Scientist: The target is a cystatin domain-containing protein from Galeoidea: MLTFSVFLHCVCPQLKCSVVAKLNRPLHVYHAISYRSQLVAGTNYFIKVVVGDANDYIHMRVFQPLPSSNEKLSLLDIQTDKRLLDEIEYF

The starting minibinder is: GKRKEIKIRVRFNGKIVLAKRTTNYDVDEDGNITDEETEFETYFYDEDTGEEVELSNEEHEKVMEAVEKILEEAEKELEKYDYVEVEEEVDLN

Predicted structure:
């Protein structure tokens, strides 16, 4: 439940602004389509997100703290210039 | 290692969506789950040609909402089973 909810909603407004800032361009296409995650006192997510029409994807690293902490969901890193078939790797 | 898997096949608007969620984990000597990792993949194909297709933003939003609901129900079955497969048809029109 929580893991899929973070995947589905990590593209919500609270992270999109951070992605736009890091990429320094507006995003008219922005949907998460796949992920890998690791349970590590919280959860690391590595998410494939479509950001354009012509096979234009990014991979995002997002950290979801444990529910009991006061820490917020955070965008840790982005890999740009990905294609649909590029495998998600840990970074 | 141990593994749990959900496979989803959805037909909609002349397309096929395959979604797969796999969780791999270990169990230590005390019975605790360790090293838990999950992968979620989606693939989209034209129903008639079988070739991969891209979805529009609208199609993607609707498909992922449907997949979320299917996953929520399928997760209940993983309490008893290591593998769940779901097939559904979704009408987007």
């Amino acid at each position: 439940m929580l893991t899929f909810s973070v995947f589905l909603h990590c593209v919500c407004p609270q992270l999109k602004c951070s992605v736009v800032a890091k990429l320094n361009r507006p995003l008219h296409v922005y949907h998460a389509i796949s992920y890998r995650s690791q349970l590590v006192a919280g959860t690391n997510y590595f998410i494939k997100v479509v950001v354009g029409d012509a096979n234009d994807y990014i991979h995002m690293r997002v950290f979801q703290p444990l529910p009991s902490s006061n820490e917020k969901l955070s965008l840790l890193d982005i890999q740009t210039d990905k294609r649909l078939l590029d495998e998600i790797e840990y970074f | 290692g141990k593994r749990k898997e959900i496979k989803i096949r959805v037909r909609f608007n002349g397309k096929i969506v395959l979604a797969k969620r796999t969780t791999n984990y270990d169990v230590d000597e005390d019975g605790n789950i360790t090293d838990e990792e999950t992968e979620f993949e989606t693939y989209f194909y034209d129903e008639d040609t079988g070739e991969e297709v891209e979805l529009s933003n609208e199609e993607h939003e609707k498909v992922m909402e449907a997949v979320e609901k299917i996953l929520e129900e399928a997760e209940k079955e993983l309490e008893k089973y290591d593998y769940v497969e779901v097939e559904e048809e979704v009408d987007l029109n």

Colleague: All structures and binding outcomes here come from prediction, not measurement.

Scientist: The first candidate is T42W+L71W+E72I. What do the original residues touch?

Colleague: Binder Thr42, on strand 4, hydrogen-bonds to the backbone of target Ile33, while Leu71 and Glu72, on the binder's first helix, make no steady contact. The candidate ranks lower than the start, our reference. It has no reliable placement, and no single swap can be blamed.

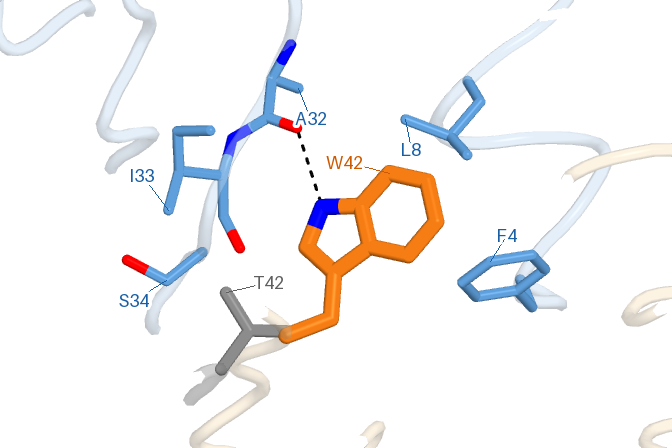
T42W near target Ala32, Ile33 and Ser34, with the old side chain gray, the new one orange and target residues blue. Dashes in these pictures mark polar contacts in a single prediction; the text counts only contacts that most of the models share.

Scientist: What about E37R?

Colleague: Glu37, on binder strand 4, rests against target Gln38 and Tyr90, hydrogen-bonding to the tyrosine. Arginine is predicted to bind far worse, with no dependable docking. It probably cannot replace the carboxylate as a hydrogen-bond acceptor.

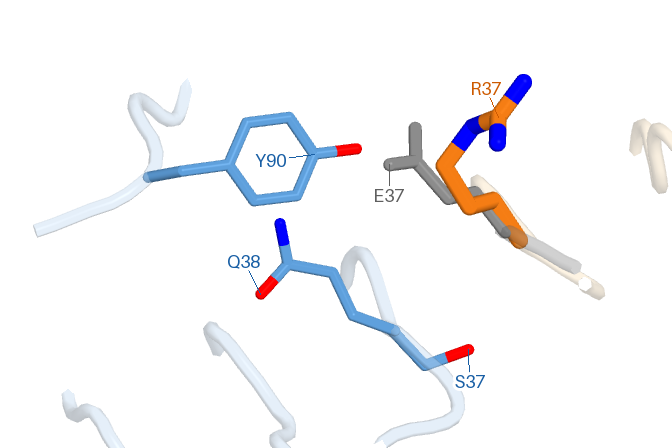
E37R beside target Ser37, Gln38 and Tyr90.

Scientist: And E54R?

Colleague: Glu54, in a binder loop, grazes target Asp53 and Asn55. The ranking is essentially unchanged, so the reference stays. Arginine lies against target Asp53 and hydrogen-bonds to its backbone and that of Gly52, apparently for no net benefit.

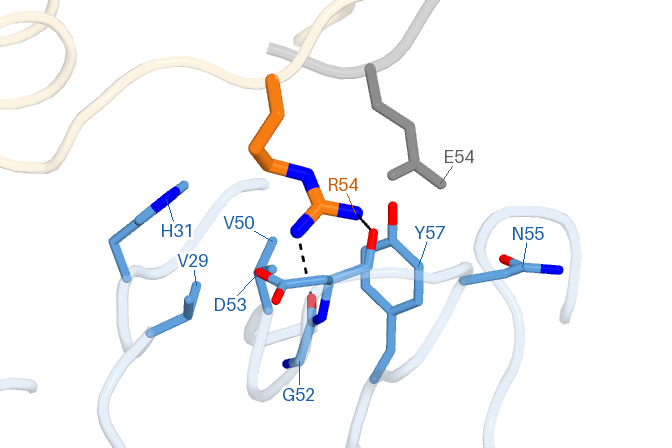
E54R near target Gly52, Asp53 and Asn55.

Scientist: How does T42E+L71V+E72I fare?

Colleague: Of these binder residues, only Thr42 has a steady partner, the backbone of target Ile33. The combination is computed to be strongly unfavorable. Its placement is uncertain; losing the threonine hydroxyl may contribute, but the helix swaps could too.

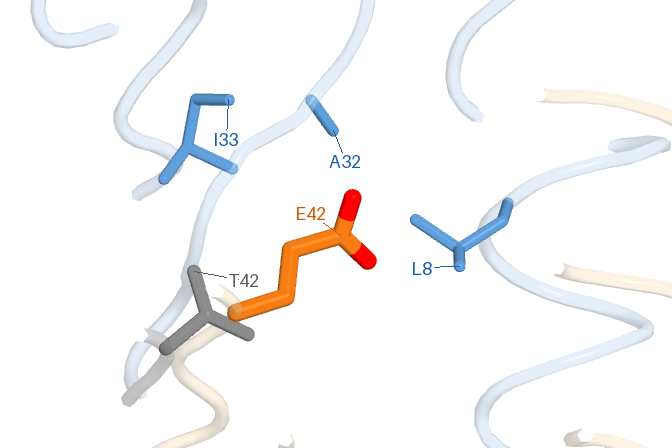
T42E with target Leu8, Ala32 and Ile33.

Scientist: What does T38L do?

Colleague: Thr38, on binder strand 4, leans on target Tyr35 and pairs backbones with target Ser37. The modelled interface deteriorates sharply, leaving no trustworthy arrangement. A bulky, wholly nonpolar side chain may fit poorly here.

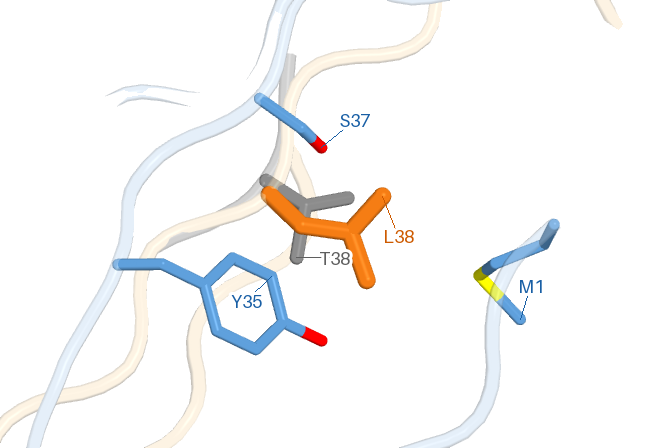
T38L near target Tyr35 and Ser37.

Scientist: And L71K?

Colleague: Binder Leu71 has no consistent target partner. Lysine ranks far lower, and the binder cannot be placed confidently. Interface contacts don't explain this, though a charge might disturb hydrophobic packing around the helix.

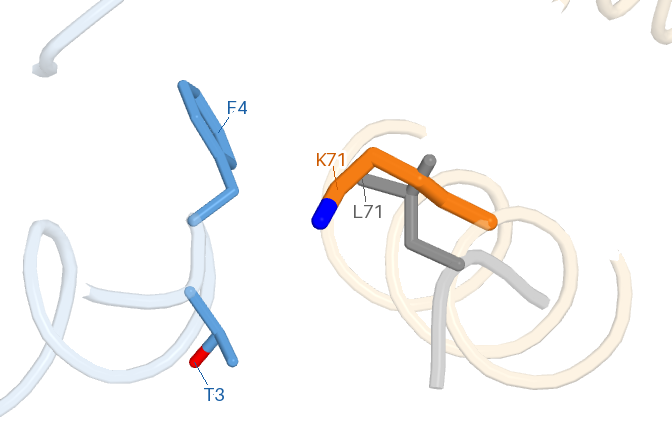
L71K near target Thr3 and Phe4.

Scientist: What happens with I16T+N57I+E58K?

Colleague: Asn57, on the binder helix, touches target Val29 and hydrogen-bonds to target His31. Binder Ile16, on strand 2, and Glu58 lack steady contacts. The candidate is predicted to bind worse. Ile57 meets target Val29 and Asp53 but loses the His31 bond, and binder Glu37 releases target Tyr90. Those losses may outweigh a new salt bridge from binder Glu39 to target Arg36.

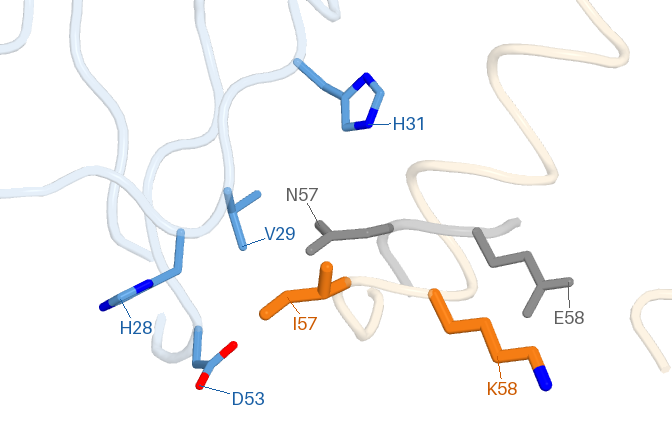
N57I+E58K near target Val29, His31 and Asp53.

Scientist: How about E54P?

Colleague: Binder Glu54 only brushes target Asp53 and Asn55. Proline ranks about level and isn't kept. It makes no lasting contact, suggesting the glutamate contributes little.

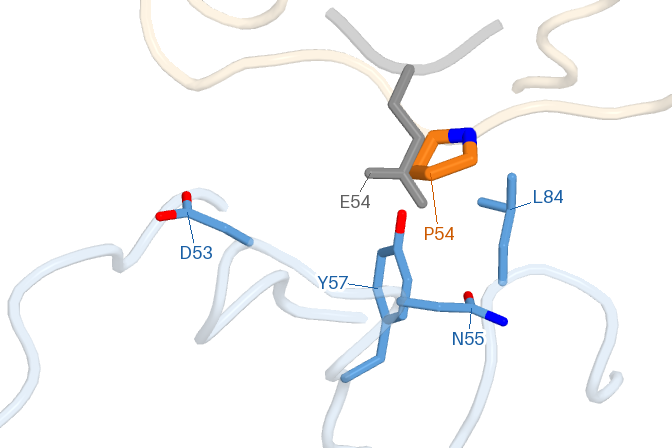
E54P near target Asp53 and Asn55.

Scientist: And T38Q?

Colleague: Binder Thr38 contacts target Tyr35 and the Ser37 backbone. The modelled interface improves, making this the reference. Gln38 keeps both contacts, adds a hydrogen bond to Tyr35 and reaches target Thr3. Its longer reach and polar tip probably supply what leucine cannot.

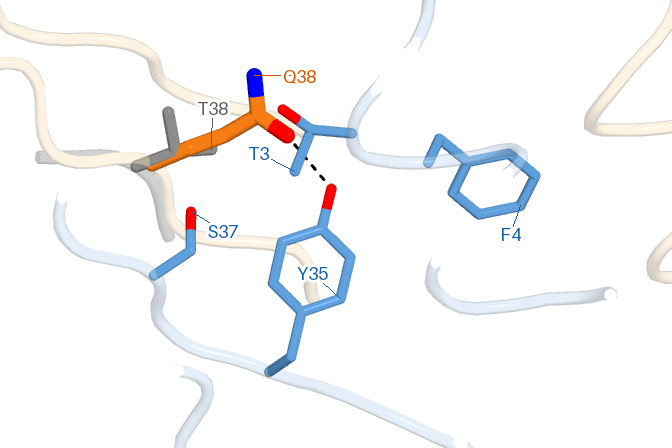
T38Q with target Thr3, Tyr35 and Ser37.

Scientist: What does F40V change?

Colleague: Phe40, on binder strand 4, sits against target Phe4 and Tyr35 and pairs with the Tyr35 backbone. Valine is predicted to destabilize the complex greatly. It keeps the same partners, although binder His60 loses a bond to target Ala32. Presumably the small side chain fills the space between the target's rings less well.

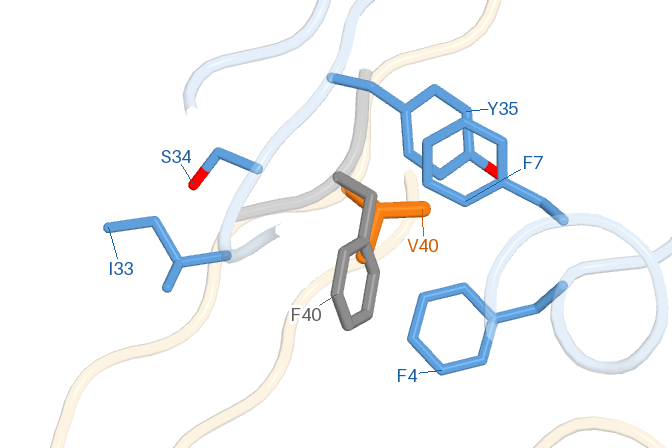
F40V beside target Phe4, Phe7 and Tyr35.

Scientist: What of Q38H+T42V+E68V?

Colleague: Binder Gln38 hydrogen-bonds to target Tyr35, and binder Thr42 to target Ile33. In this reference, helix residue Glu68 touches target Phe4 and Leu8 and bonds to target Ser5 and His9. The candidate ranks far lower, with no credible binding geometry. Disrupting several polar contacts at once is a plausible cause.

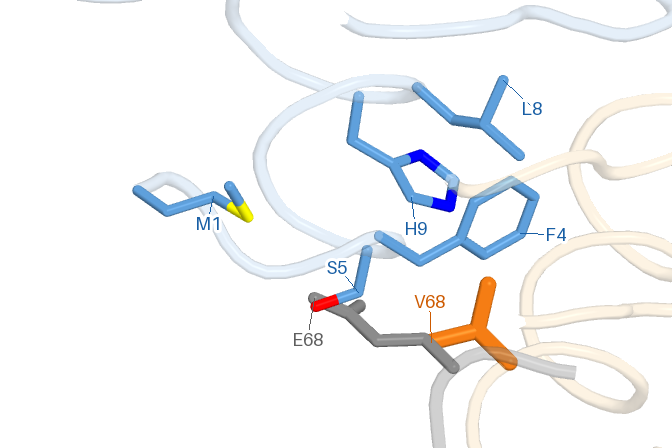
E68V near target Phe4, Ser5, Leu8 and His9.

Scientist: And H60F?

Colleague: His60, on the binder helix, touches target His31 and hydrogen-bonds to the Ala32 backbone. The swap is computed to be favorable and joins the reference. Phe60 gives up that bond but lies across target His31, Ala32 and Ile33, so this patch seems to prefer broad nonpolar coverage.

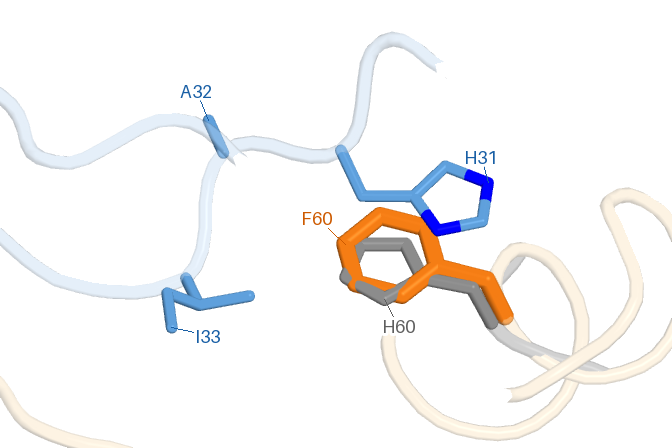
H60F beside target His31, Ala32 and Ile33.

Scientist: How does R21E do?

Colleague: Arg21, on binder strand 2, just skims target Tyr35. Predicted binding hardly changes, and the reference stands. Glu21 has no steady partner, consistent with a peripheral position.

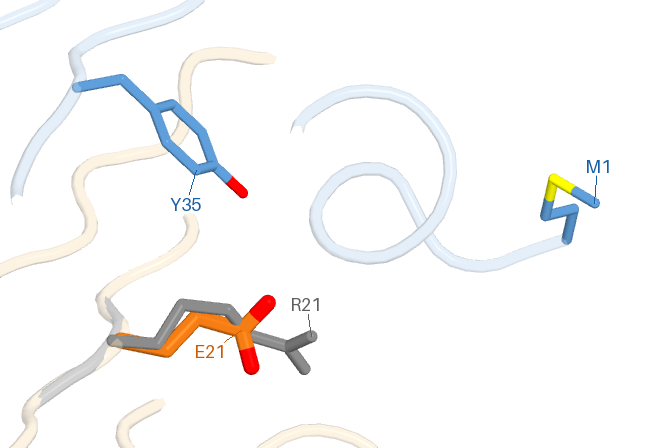
R21E near target Met1 and Tyr35.

Scientist: What about E41N+E54I+V67M?

Colleague: Binder Glu41, on strand 4, grazes target Ile33 and Ser34. Binder Glu54 now bonds to the backbone of target Ala54 but sits near the like-charged Asp53, and helix residue Val67 touches target Phe4. Together the swaps are predicted to stabilize the complex, and all carry forward. Asn41 hydrogen-bonds to target Ser34, Ile54 nestles against target Val50 and Ala54, and Met67 stays on Phe4. Added bonding, nonpolar packing and reduced repulsion may all help, but none is isolated.

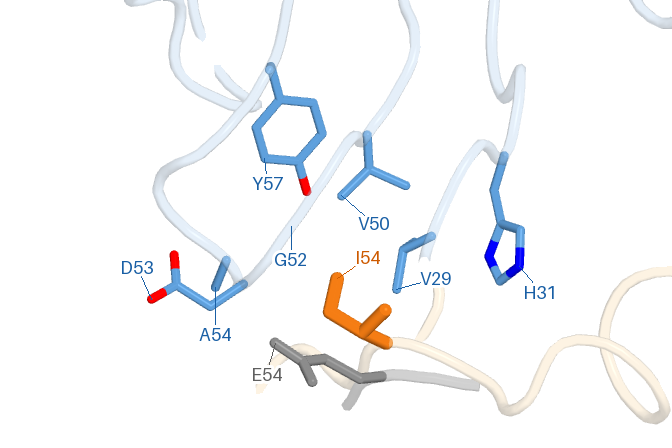
E54I near target Val50, Asp53 and Ala54.

Scientist: And I16L+Q38T+N57D?

Colleague: Binder Ile16 has no steady contact, binder Gln38 engages target Thr3, Tyr35 and Ser37, and binder Asn57 bonds to target His31 and the His28 backbone. The result is computed to be roughly neutral, so it isn't adopted. Leu16 remains unengaged, Thr38 loses Thr3 and the Tyr35 hydrogen bond, and Asp57 retains only His31. The contacts don't explain why giving up glutamine is tolerated in this combination.

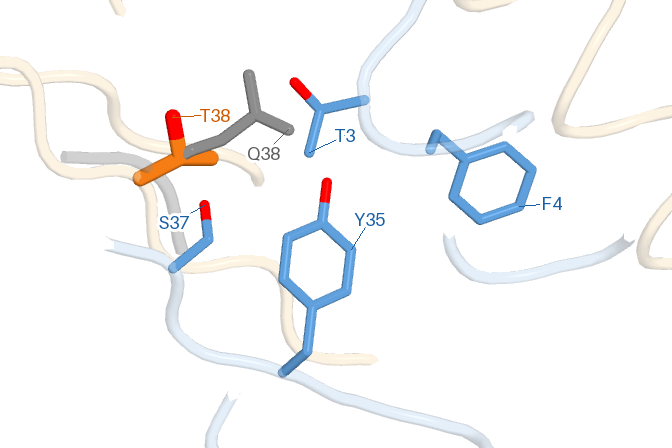
Q38T with target Thr3, Tyr35 and Ser37.

Scientist: What comes of R21L+E36S+L71F?

Colleague: Binder Arg21 brushes target Leu2 and Tyr35, loop residue Glu36 touches and pairs backbones with target Leu39, and binder Leu71 now meets target Phe4. This candidate ranks lower. Ser36 and Phe71 keep those contacts, and Leu21 stays marginal. Elsewhere, binder Glu37, Thr42 and Met67 lose links to target Tyr90, Ser34 and Phe4 respectively, perhaps reflecting a shifted fit.

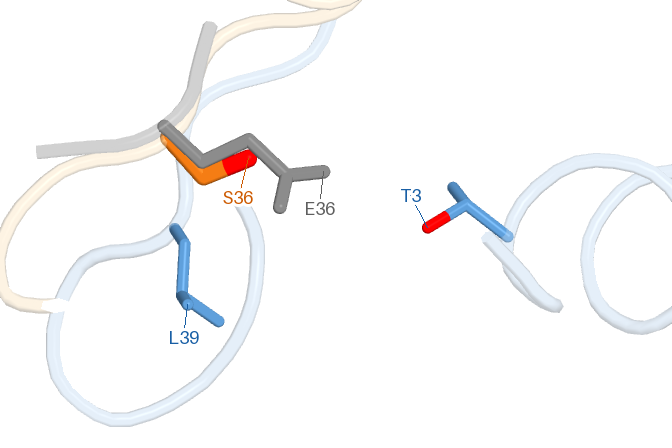
E36S near target Thr3 and Leu39.

Scientist: How about F40I+N57L+E68L?

Colleague: Binder Phe40 contacts target Phe4 and Tyr35, while binder Asn57 and Glu68 hydrogen-bond to target His28 and His31, and Ser5 and His9, respectively. The modelled interface deteriorates severely. Ile40 keeps its partners, but Leu57 scarcely reaches His31 and Leu68 merely rests on Ser5. Leucine side chains cannot hydrogen-bond, which may compound the loss of the ring.

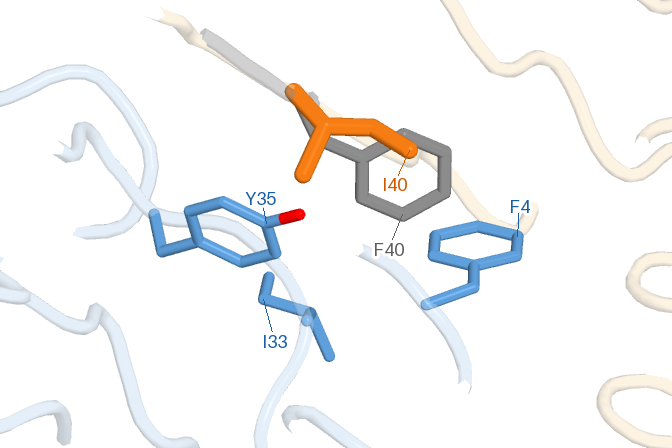
F40I with target Phe4, Ile33 and Tyr35.

Scientist: And I54E+F60H+E77K?

Colleague: Binder Ile54 covers target Val50 and Ala54, binder Phe60 covers target His31 and Ile33, and Glu77 on the binder helix has no steady partner. The combination is predicted to bind worse. Glu54 again approaches the negative target Asp53, His60 touches target His31 and Val50 but misses Ile33, and Lys77 stays unengaged. Binder Thr42 also loses its backbone pairing with Ile33. Repulsion and poorer packing are likely contributors.

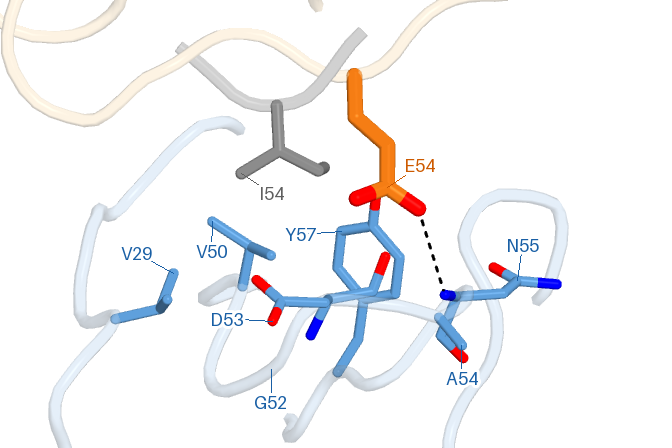
I54E near target Val50, Asp53, Ala54 and Asn55.

Scientist: What does F40I do alone?

Colleague: The ring of binder Phe40 lies against target Phe4 and Tyr35. The swap is computed to be highly unfavorable. Isoleucine retains both partners and the backbone pairing, but binder Gln38 loses packing against target Thr3 and Tyr35, and binder Phe60 leaves target Ile33. As with valine, a branched aliphatic side chain seems a poor substitute for the ring.

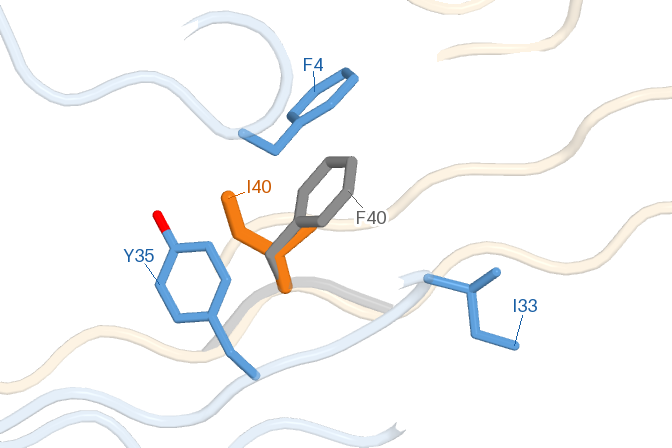
F40I beside target Phe4, Ile33 and Tyr35.

Scientist: Which design is best overall?

Colleague: The one carrying T38Q+E41N+E54I+H60F+V67M ranks far higher than the start and has a confidently predicted interface: GKRKEIKIRVRFNGKIVLAKRTTNYDVDEDGNITDEEQEFNTYFYDEDTGEEVILSNEEFEKVMEAMEKILEEAEKELEKYDYVEVEEEVDLN

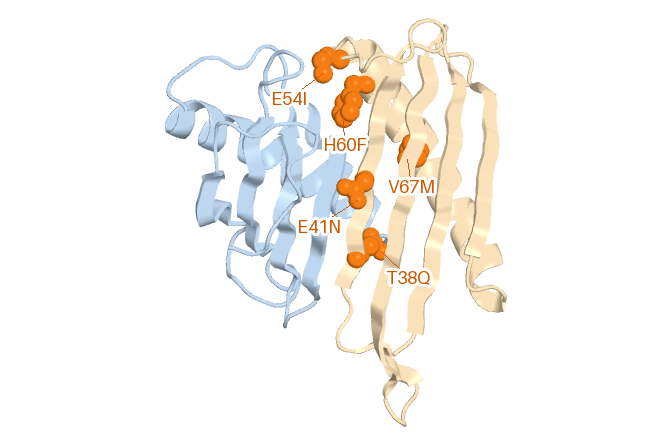
The final complex, with the target pale blue, the binder pale orange and side chains that differ from the start as orange spheres.

Scientist: So what does this target want from a binder?

Colleague: The predictions favor a binder strand pairing backbones along target Ile33 to Leu39. On it, they favor aromatic Phe40 against target Phe4 and Tyr35, Glu37 bonding to target Tyr90, and polar Gln38 at target Tyr35, though threonine is tolerated there. Binder Asn41 and Thr42 add hydrogen bonds to target Ser34 and Ile33, but neither is tested alone.

On the binder helix, they favor Phe60 over target His31 and Ile33, with nonpolar Met64, Met67 and Leu71 around target Phe4. Combined swaps also suggest keeping binder Asn57 and Glu68 polar for target His31 and His9, and using hydrophobic Ile54 in the loop beside target Val50 and Ala54. The clearest things to avoid for predicted binding are valine or isoleucine at binder position 40, arginine at 37, leucine at 38 and lysine at 71.